The target is an RNA polymerase sigma-70 region 2 domain-containing protein from Myxococcota, possibly just one domain of it: MAASTHLPRLVRRWVRPEPIDVSSSLGGAGPRAPSPAAGHLTSREGAAPDTAIGLDLDDVYREHFAFVWRSVKRLGVRDASLDDVVQEVFVIVHRRLAEFEGRSSIRTWLFGIALRVARDHKRGAARKDTDGSVDPDTLQAPAPSPSDSMEKAEAVRLLYAILDEMEDERREVFVMAELEQMAMPDIAGMLGLNVNTAYARLRAARQTFESALARRRAQDEWRLR

The starting design is a 63-residue minibinder: MLEKLYKKFPGNPELLALGIAVYASDVEQLEESGVELSEEEEEEIIEEELSRFAERWERRQRR

The predicted pose of the binder on its target:
């Protein structure tokens, strides 16, 4: 076991030094989230974000902006709409943070809000646009760094291409369980499912992902012939 | 790294697919963090996470 060096949490694998600056300095098509201070009129009038847990909005935004942005994107919201959808999520977070009771992690709670907003957005978009008009390249991850990042960018592109093929219900469970590593009881509670149903859906989502990957690898082999 | 994944999970297409998904997710999350890491540091972190993922998957298979 190679865990003798003090590794208090898995979080150390991607520690954010300054949550506010990450996307703006490296962004190609990355998020354009407003900073918490940029959108404010010095909010001394409204209810201060005073939850039973003591969280305030600025801390939540700074710590979890990237998580929310990533979550919305993985739920299938197109790049052109990400900024608007993420802003709506944080508007709702602002209004409801006092209701957060800590029965789940803050990330689980935030994901639940993101899921609702993303579903509503996709329902509206489907009514006005066809989903088939989305070019897979428009779902590209933020711009990568230098040359050896072509393999990394390809892996990220592959992930999103497969997520885009998945039915929404399977995509949602796959993202929560496999990519964000949420506990199955929390996932089941968020979706209004009993735990056994949630596990069955996760199994189906895994099979869908594996099948989609296998098809894409077979297509690549065919093209090389 | 993808080559290592193909070698790490031979004969188990579901585990391979999940490993690739975890790898891509880790790559994206590290880029979002903005922490400047050398290629070696990033690979080391990702390999450690993939090893932990594989251990969890093997436990599920045993009982």
């Amino acid at each position: 076991m190679a865990a003798s060096t003090h590794l208090p949490r898995l979080v150390r694998r991607w520690v954010r030094p300054e949550p506010i600056d990450v996307s703006s300095s490296l962004g190609g098509a990355g998020p354009r989230a407003p900073s918490p201070a940029a959108g404010h009129l010095t909010s001394r009038e409204g209810a201060a974000p005073d939850t039973a847990i003591g969280l305030d909005l600025d801390d939540v935004y700074r710590e979890h902006f990237a998580f929310v942005w990533r979550s919305v994107k993985r739920l299938g919201v197109r790049d052109a709409s990400l900024d608007d959808v993420v802003q709506e999520v944080f508007v709702i977070v602002h209004r409801r943070l006092a209701e957060f009771e800590g029965r789940s992690s803050i990330r689980t709670w935030l994901f639940g809000i993101a899921l609702r907003v993303a579903r509503d957005h996709k329902r509206g978009a489907a009514r006005k646009d066809t989903d088939g008009s989305v070019d897979p390249d428009t779902l590209q991850a933020p711009a990568p760094s230098p040359s050896d990042s072509m393999e990394k960018a390809e892996a990220v592109r592959l992930l999103y291409a497969i997520l885009d093929e998945m039915e929404d219900e399977r995509r949602e469970v796959f993202v929560m369980a496999e990519l964000e590593q949420m506990a199955m009881p929390d996932i089941a509670g968020m979706l209004g499912l009993n735990v056994n149903t949630a596990y069955a859906r996760l199994r189906a989502a895994r099979q869908t992902f594996e099948s989609a990957l296998a098809r894409r690898r077979a297509q690549d082999e065919w093209r090389l012939r | 790294m993808l080559e290592k994944l193909y070698k790490k999970f031979p004969g188990n297409p579901e585990l391979l697919a999940l490993g690739i998904a975890v790898y891509a997710s880790d790559v994206e999350q590290l880029e979002e963090s903005g922490v400047e890491l050398s290629e070696e540091e990033e690979e080391e972190i990702i390999e450690e996470e993939l090893s932990r993922f594989a251990e969890r998957w093997e436990r599920r298979q045993r009982r």

The site is mostly helical. It has a hydrophobic patch, including the target's Ala155, Val156, Leu159, Phe174 and Phe209, bordered by charged residues such as Arg70, Arg74, Lys152 and Arg206. The binder lays its second helix across this surface, with smaller contributions from its first and third. All the structures and binding effects below are computed, and none has been measured.

## Design 1

The binder gets isoleucine in place of Glu28, leucine in place of Glu49, isoleucine in place of Arg52 and glutamine in place of Arg60. It is predicted to bind more weakly than the starting design, which remains the current lead. Glu28 forms a salt bridge with target Arg74 and a hydrogen bond with target Tyr160. Isoleucine rests against the target's Val156 and Tyr160 but can make neither bond. That is the likeliest cost, since the other replaced residues have little direct contact.

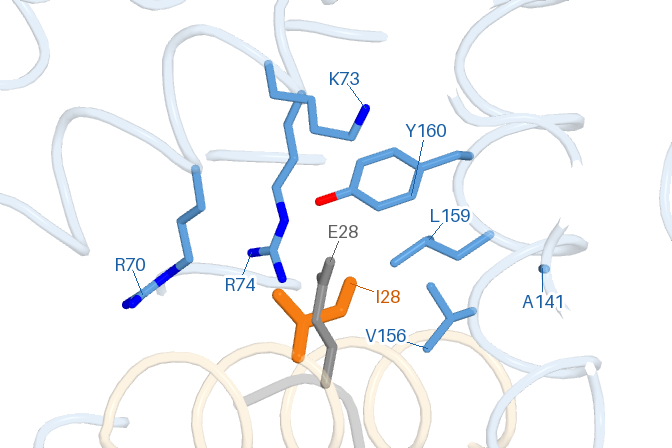
Isoleucine in place of Glu28 near target Arg74, Val156 and Tyr160, with the old side chain gray, the new one orange and target residues blue. Dashes in these pictures mark polar contacts in a single prediction; the text counts only contacts that most of the models share.

## Design 2

With phenylalanine in place of Ala24, tryptophan in place of Gly34, aspartate in place of Ile45 and histidine in place of Arg56, the binder is predicted to bind far more weakly. No reliable complex emerges. Ala24 sits against the target's Ala155 and Leu159, where an aromatic ring may not fit, though the other replacements could contribute.

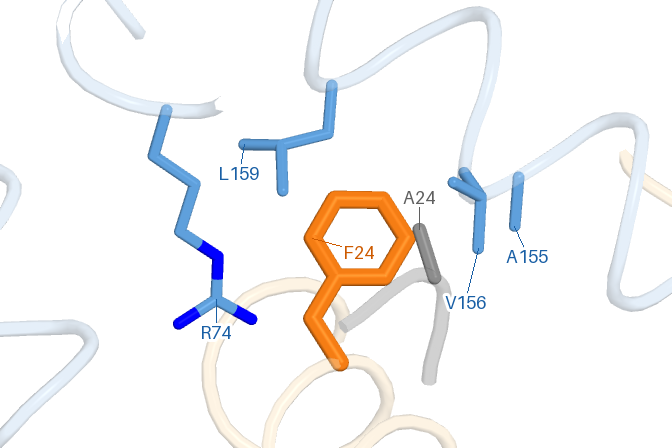
Phenylalanine in place of Ala24, with target Ala155, Val156 and Leu159.

## Design 3

Next come aspartate in place of Glu14, aspartate in place of Ala17, methionine in place of Ala24 and valine in place of Glu28. Predicted binding is much weaker, and the binder's placement is uncertain. Ala17 lies against target Phe209 and Glu210, so aspartate would put a negative charge beside a ring and another acid. Methionine may crowd position 24, and valine cannot supply the polar bonds of Glu28.

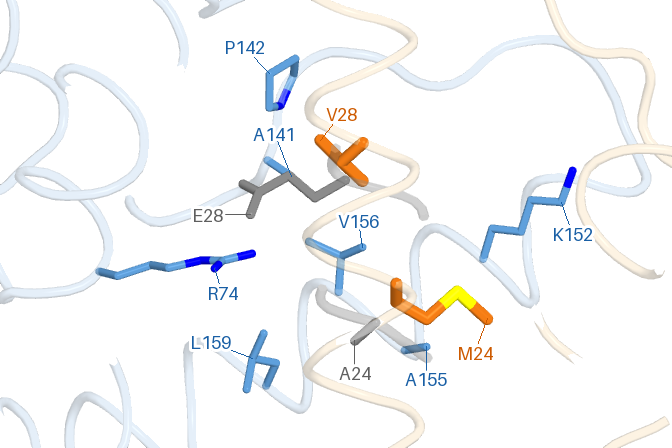
Valine in place of Glu28 and methionine in place of Ala24, laid onto the earlier pose near target Arg74, Ala155, Val156 and Leu159.

## Design 4

This design has glutamine in place of Tyr6, phenylalanine in place of Ala21, isoleucine in place of Glu31 and methionine in place of Val35. It is predicted to bind far more weakly, without a dependable pose. Ala21 nestles against the target's Phe174 and Phe209, and a large ring there could push the helix away. The binder also gives up the tyrosine that leans on target Arg217.

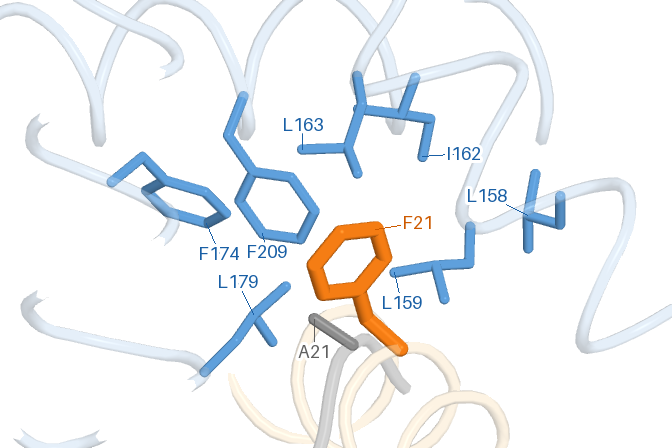
Phenylalanine in place of Ala21, among target Leu159, Phe174, Leu179 and Phe209.

## Design 5

The only replacement is leucine in place of Asp26. The design is predicted to bind more tightly and becomes the current lead. Neither side chain keeps steady contact with the target, so the effect appears indirect. The pose shifts: binder Tyr6 gains a hydrogen bond to target Arg217 and binder Arg60 a salt bridge to target Glu178, while binder Gln29 stops resting on target Trp14. Leucine favors helices more than aspartate does and may steady the binding helix.

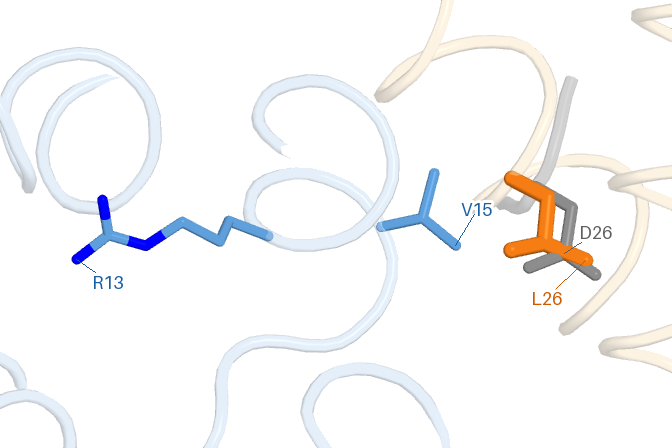
Leucine in place of Asp26, with target Arg13 and Val15.

## Design 6

Here the current lead takes alanine in place of Glu14, lysine in place of Leu16, aspartate in place of Glu32 and tryptophan in place of Glu49. The result is predicted to bind more weakly. The contacts don't readily explain this. Asp32 keeps the salt bridge to target Arg70, and Trp49 reaches target Gln181. Ala14 gives up packing on target Arg206, but it also removes a like charge near target Glu210 and hydrogen-bonds to that residue through the backbone.

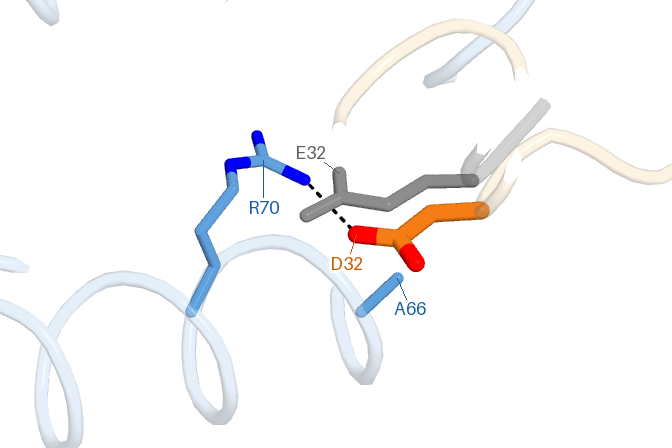
Aspartate in place of Glu32, beside target Ala66 and Arg70.

## Design 7

Combining aspartate in place of Glu28, leucine in place of Glu41, aspartate in place of Ile45 and tyrosine in place of Glu49 gives much weaker predicted binding. The shorter Asp28 still bonds with target Arg74 and Tyr160, but loses the salt bridge to target Lys73 that Glu28 makes in the current lead. Asp45 abandons isoleucine's hydrophobic contact with target Leu7 and Val15, although Tyr49 now touches that valine. Binder Tyr6 also loses its hydrogen bond, so the drop may have several sources.

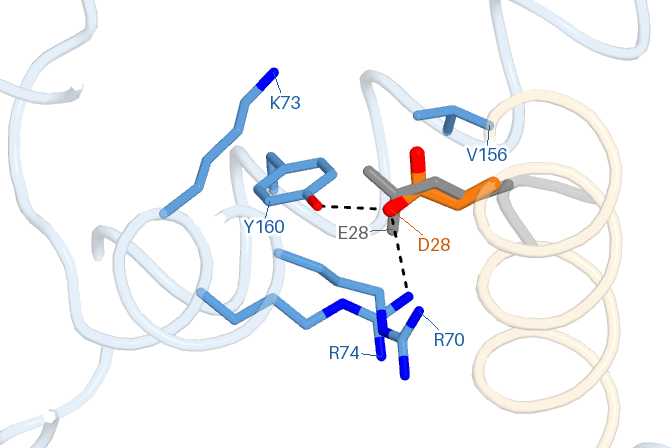
Aspartate in place of Glu28, with target Lys73, Arg74 and Tyr160.

## Design 8

The replacements are asparagine in place of Leu18, glutamine in place of Ser25, tyrosine in place of Gln29 and serine in place of Glu41. This binder is predicted to bind far more weakly and cannot be placed with confidence. Leu18 lies against the target's Phe174, Glu178 and Arg206, a surface that polar asparagine would probably cover poorly. Larger side chains may also disturb Ser25's hydrogen bond to target Arg74 and Gln29's fit against target Arg70.

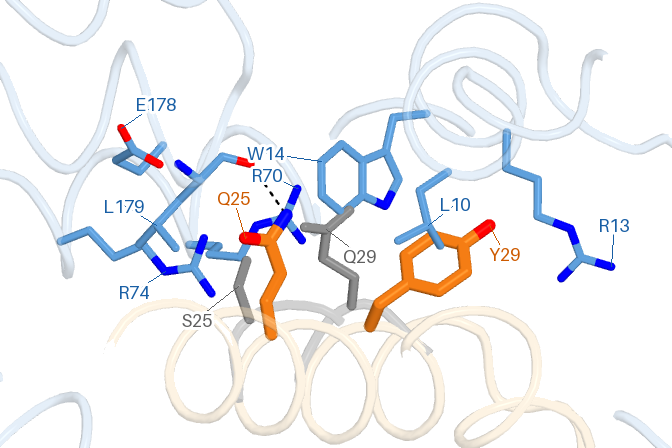
Tyrosine in place of Gln29 and glutamine in place of Ser25, near target Trp14, Arg70 and Arg74.

## Design 9

Now the binder carries arginine in place of Tyr6, histidine in place of Ala17, asparagine in place of Glu28 and lysine in place of Glu32. Binding is predicted to be much weaker, with no trustworthy pose. Charge is a plausible cause: the glutamates that pair with target Arg70, Lys73 and Arg74 are gone, and Lys32 would face a positive patch. Arg6 would likewise meet target Arg217, and histidine may be too bulky at 17.

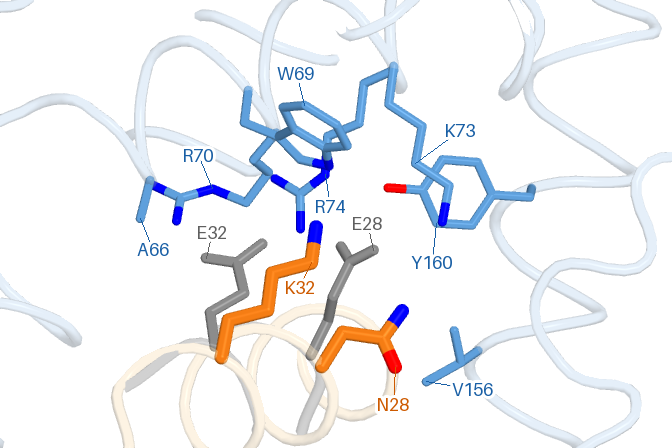
Asparagine in place of Glu28 and lysine in place of Glu32, laid onto the earlier pose by target Arg70, Lys73 and Arg74.

## Design 10

Tyrosine in place of Ser38 leaves predicted binding about the same, and the current lead stands. Neither residue at this loop position stays in touch with the target. The pose shifts and binder Glu32 picks up contact with target Ala66, to no evident benefit.

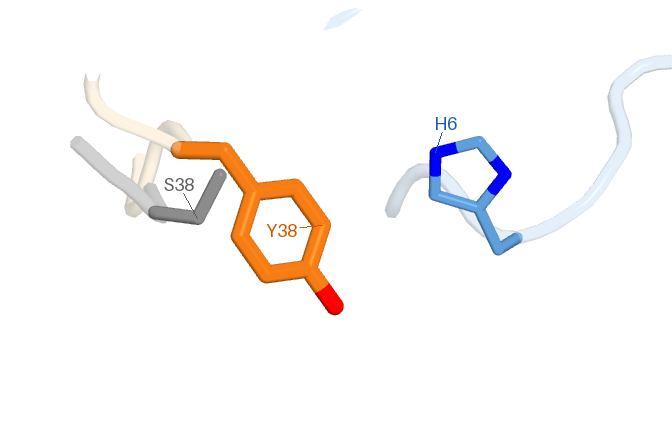
Tyrosine in place of Ser38, with target His6.

## Design 11

This one has serine in place of Ala17, alanine in place of Gly19, isoleucine in place of Val35 and phenylalanine in place of Leu37. It is predicted to bind more tightly and takes over as the current lead. Ser17 touches target Phe209 and Glu210, whereas alanine in the preceding lead touches only the glutamate. The other positions make no lasting target contact. Alanine may stiffen the helix relative to glycine, but no replacement can be credited individually.

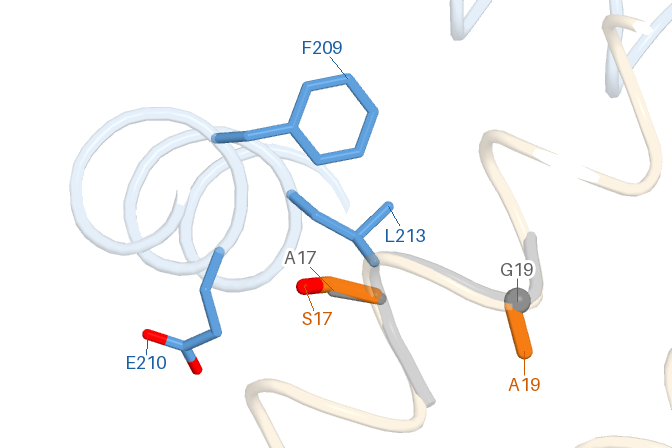
Serine in place of Ala17 and alanine in place of Gly19, with target Phe209, Glu210 and Leu213.

## Design 12

With phenylalanine in place of Tyr6, arginine in place of Glu14, serine in place of Phe37 and lysine in place of Glu49, the design is predicted to bind more weakly. Yet Arg14 gains a salt bridge to target Glu210 and a hydrogen bond to target Gln207, and Phe6 still rests on target Arg217. The contacts don't account for the decline. Losing Phe37 might affect the binder's own packing.

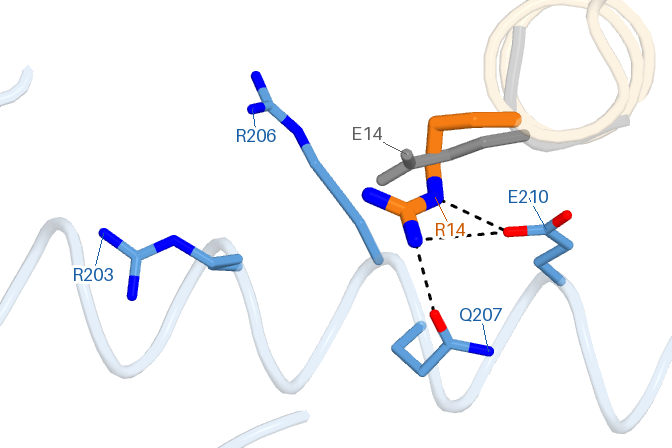
Arginine in place of Glu14, near target Arg206, Gln207 and Glu210.

## Design 13

The current lead receives alanine in place of Leu18, asparagine in place of Tyr23, serine in place of Ala24 and lysine in place of Glu32. The prediction is for far weaker binding, with no convincing complex. The first three replacements shrink or add polarity to side chains covering the target's Phe174, Ala155 and Leu159. Lysine again reverses the charge facing target Arg70. Any of these could matter.

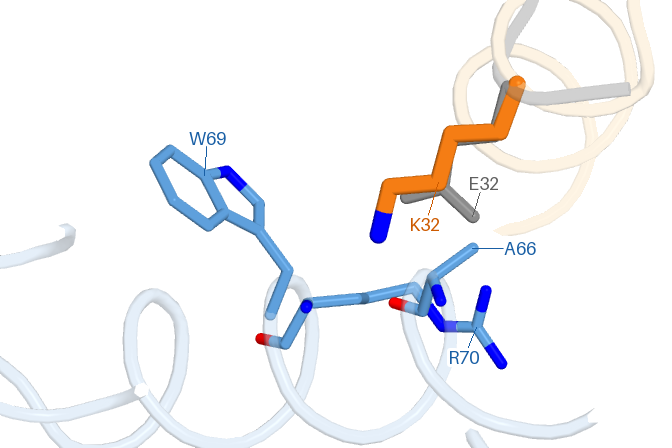
Lysine in place of Glu32, laid onto the earlier pose with target Ala66, Trp69 and Arg70.

## Design 14

A binder with arginine in place of Met1, aspartate in place of Gln29, leucine in place of Ile45 and valine in place of Glu48 is predicted to bind about as tightly as the current lead, which is kept. Where Gln29 simply leans on target Arg70, aspartate forms salt bridges with target Arg16, Arg70 and Arg74. Leu45 also reaches target Leu10 and Val11. However, hydrogen bonds from the binder's first residue to target Glu151 and from its Ser25 to target Arg74 disappear, so gains and losses may cancel.

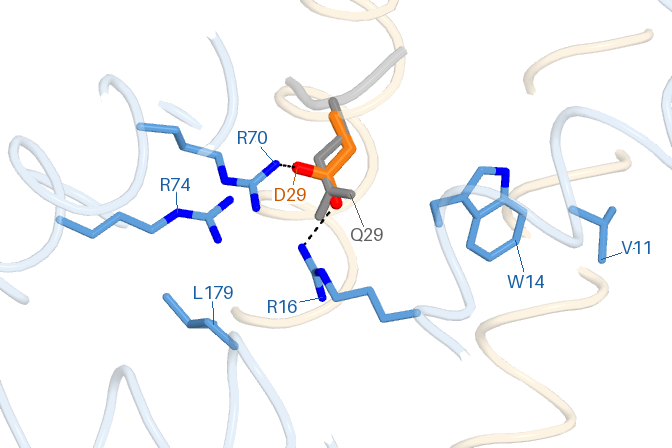
Aspartate in place of Gln29, among target Arg16, Arg70 and Arg74.

## Design 15

This design uses glutamine in place of Leu16, isoleucine in place of Leu30, asparagine in place of Glu43 and tyrosine in place of Trp57. It is predicted to bind more tightly and becomes the current lead. Ile30 packs against target Trp14 and Asn43 hydrogen-bonds to target Lys152, where their predecessors have no steady contact. Positions 16 and 57 remain peripheral. As the pose shifts, binder Glu3 pairs with target Arg217, while binder Leu2 leaves target Glu151. The gain belongs to the set as a whole.

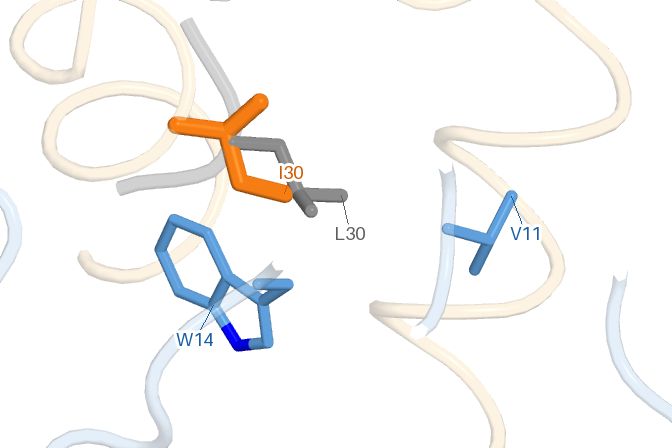
Isoleucine in place of Leu30, with target Val11 and Trp14.

## What the predictions favor

Design 15 is the best overall, carrying the replacements from designs 5, 11 and 15. It is predicted to bind far more tightly than the starting design, with a confidently modelled interface.

Its sequence is: MLEKLYKKFPGNPELQSLAIAVYASLVEQIEESGIEFSEEEENEIIEEELSRFAERYERRQRR

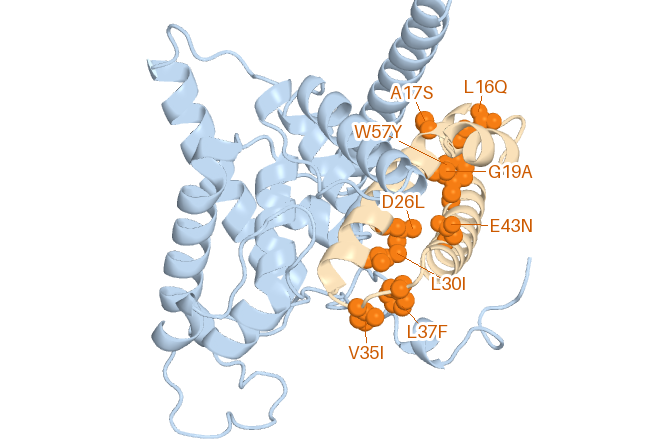
The final complex, with the target pale blue, the binder pale orange and side chains that differ from the start as orange spheres.

The binder's second helix carries the interface. The predictions favor alanine at 21 and 24 against the target's hydrophobic patch, a small neutral residue at 17, and leucine at 18 over target Phe174. Binder Ile20, Tyr23 and Val27 extend this packing. Facing target Arg70, Arg74 and Tyr160, they favor glutamates at 28 and 32, alongside Ser25 as a hydrogen-bond partner. At the edges, the best design offers Ile30 to target Trp14, Glu42 and Asn43 to target Lys152, and Glu3 and Tyr6 to target Arg217. Leucine at 26, the only isolated improvement, seems to help indirectly.

The patterns to avoid are bulk at 17, 21 or 24, polarity at 18 or 24, aspartate at 17 or 45, lysine at 32, and loss of Glu28. These warnings are inferred from grouped replacements, and extra salt bridges alone do not guarantee tighter predicted binding.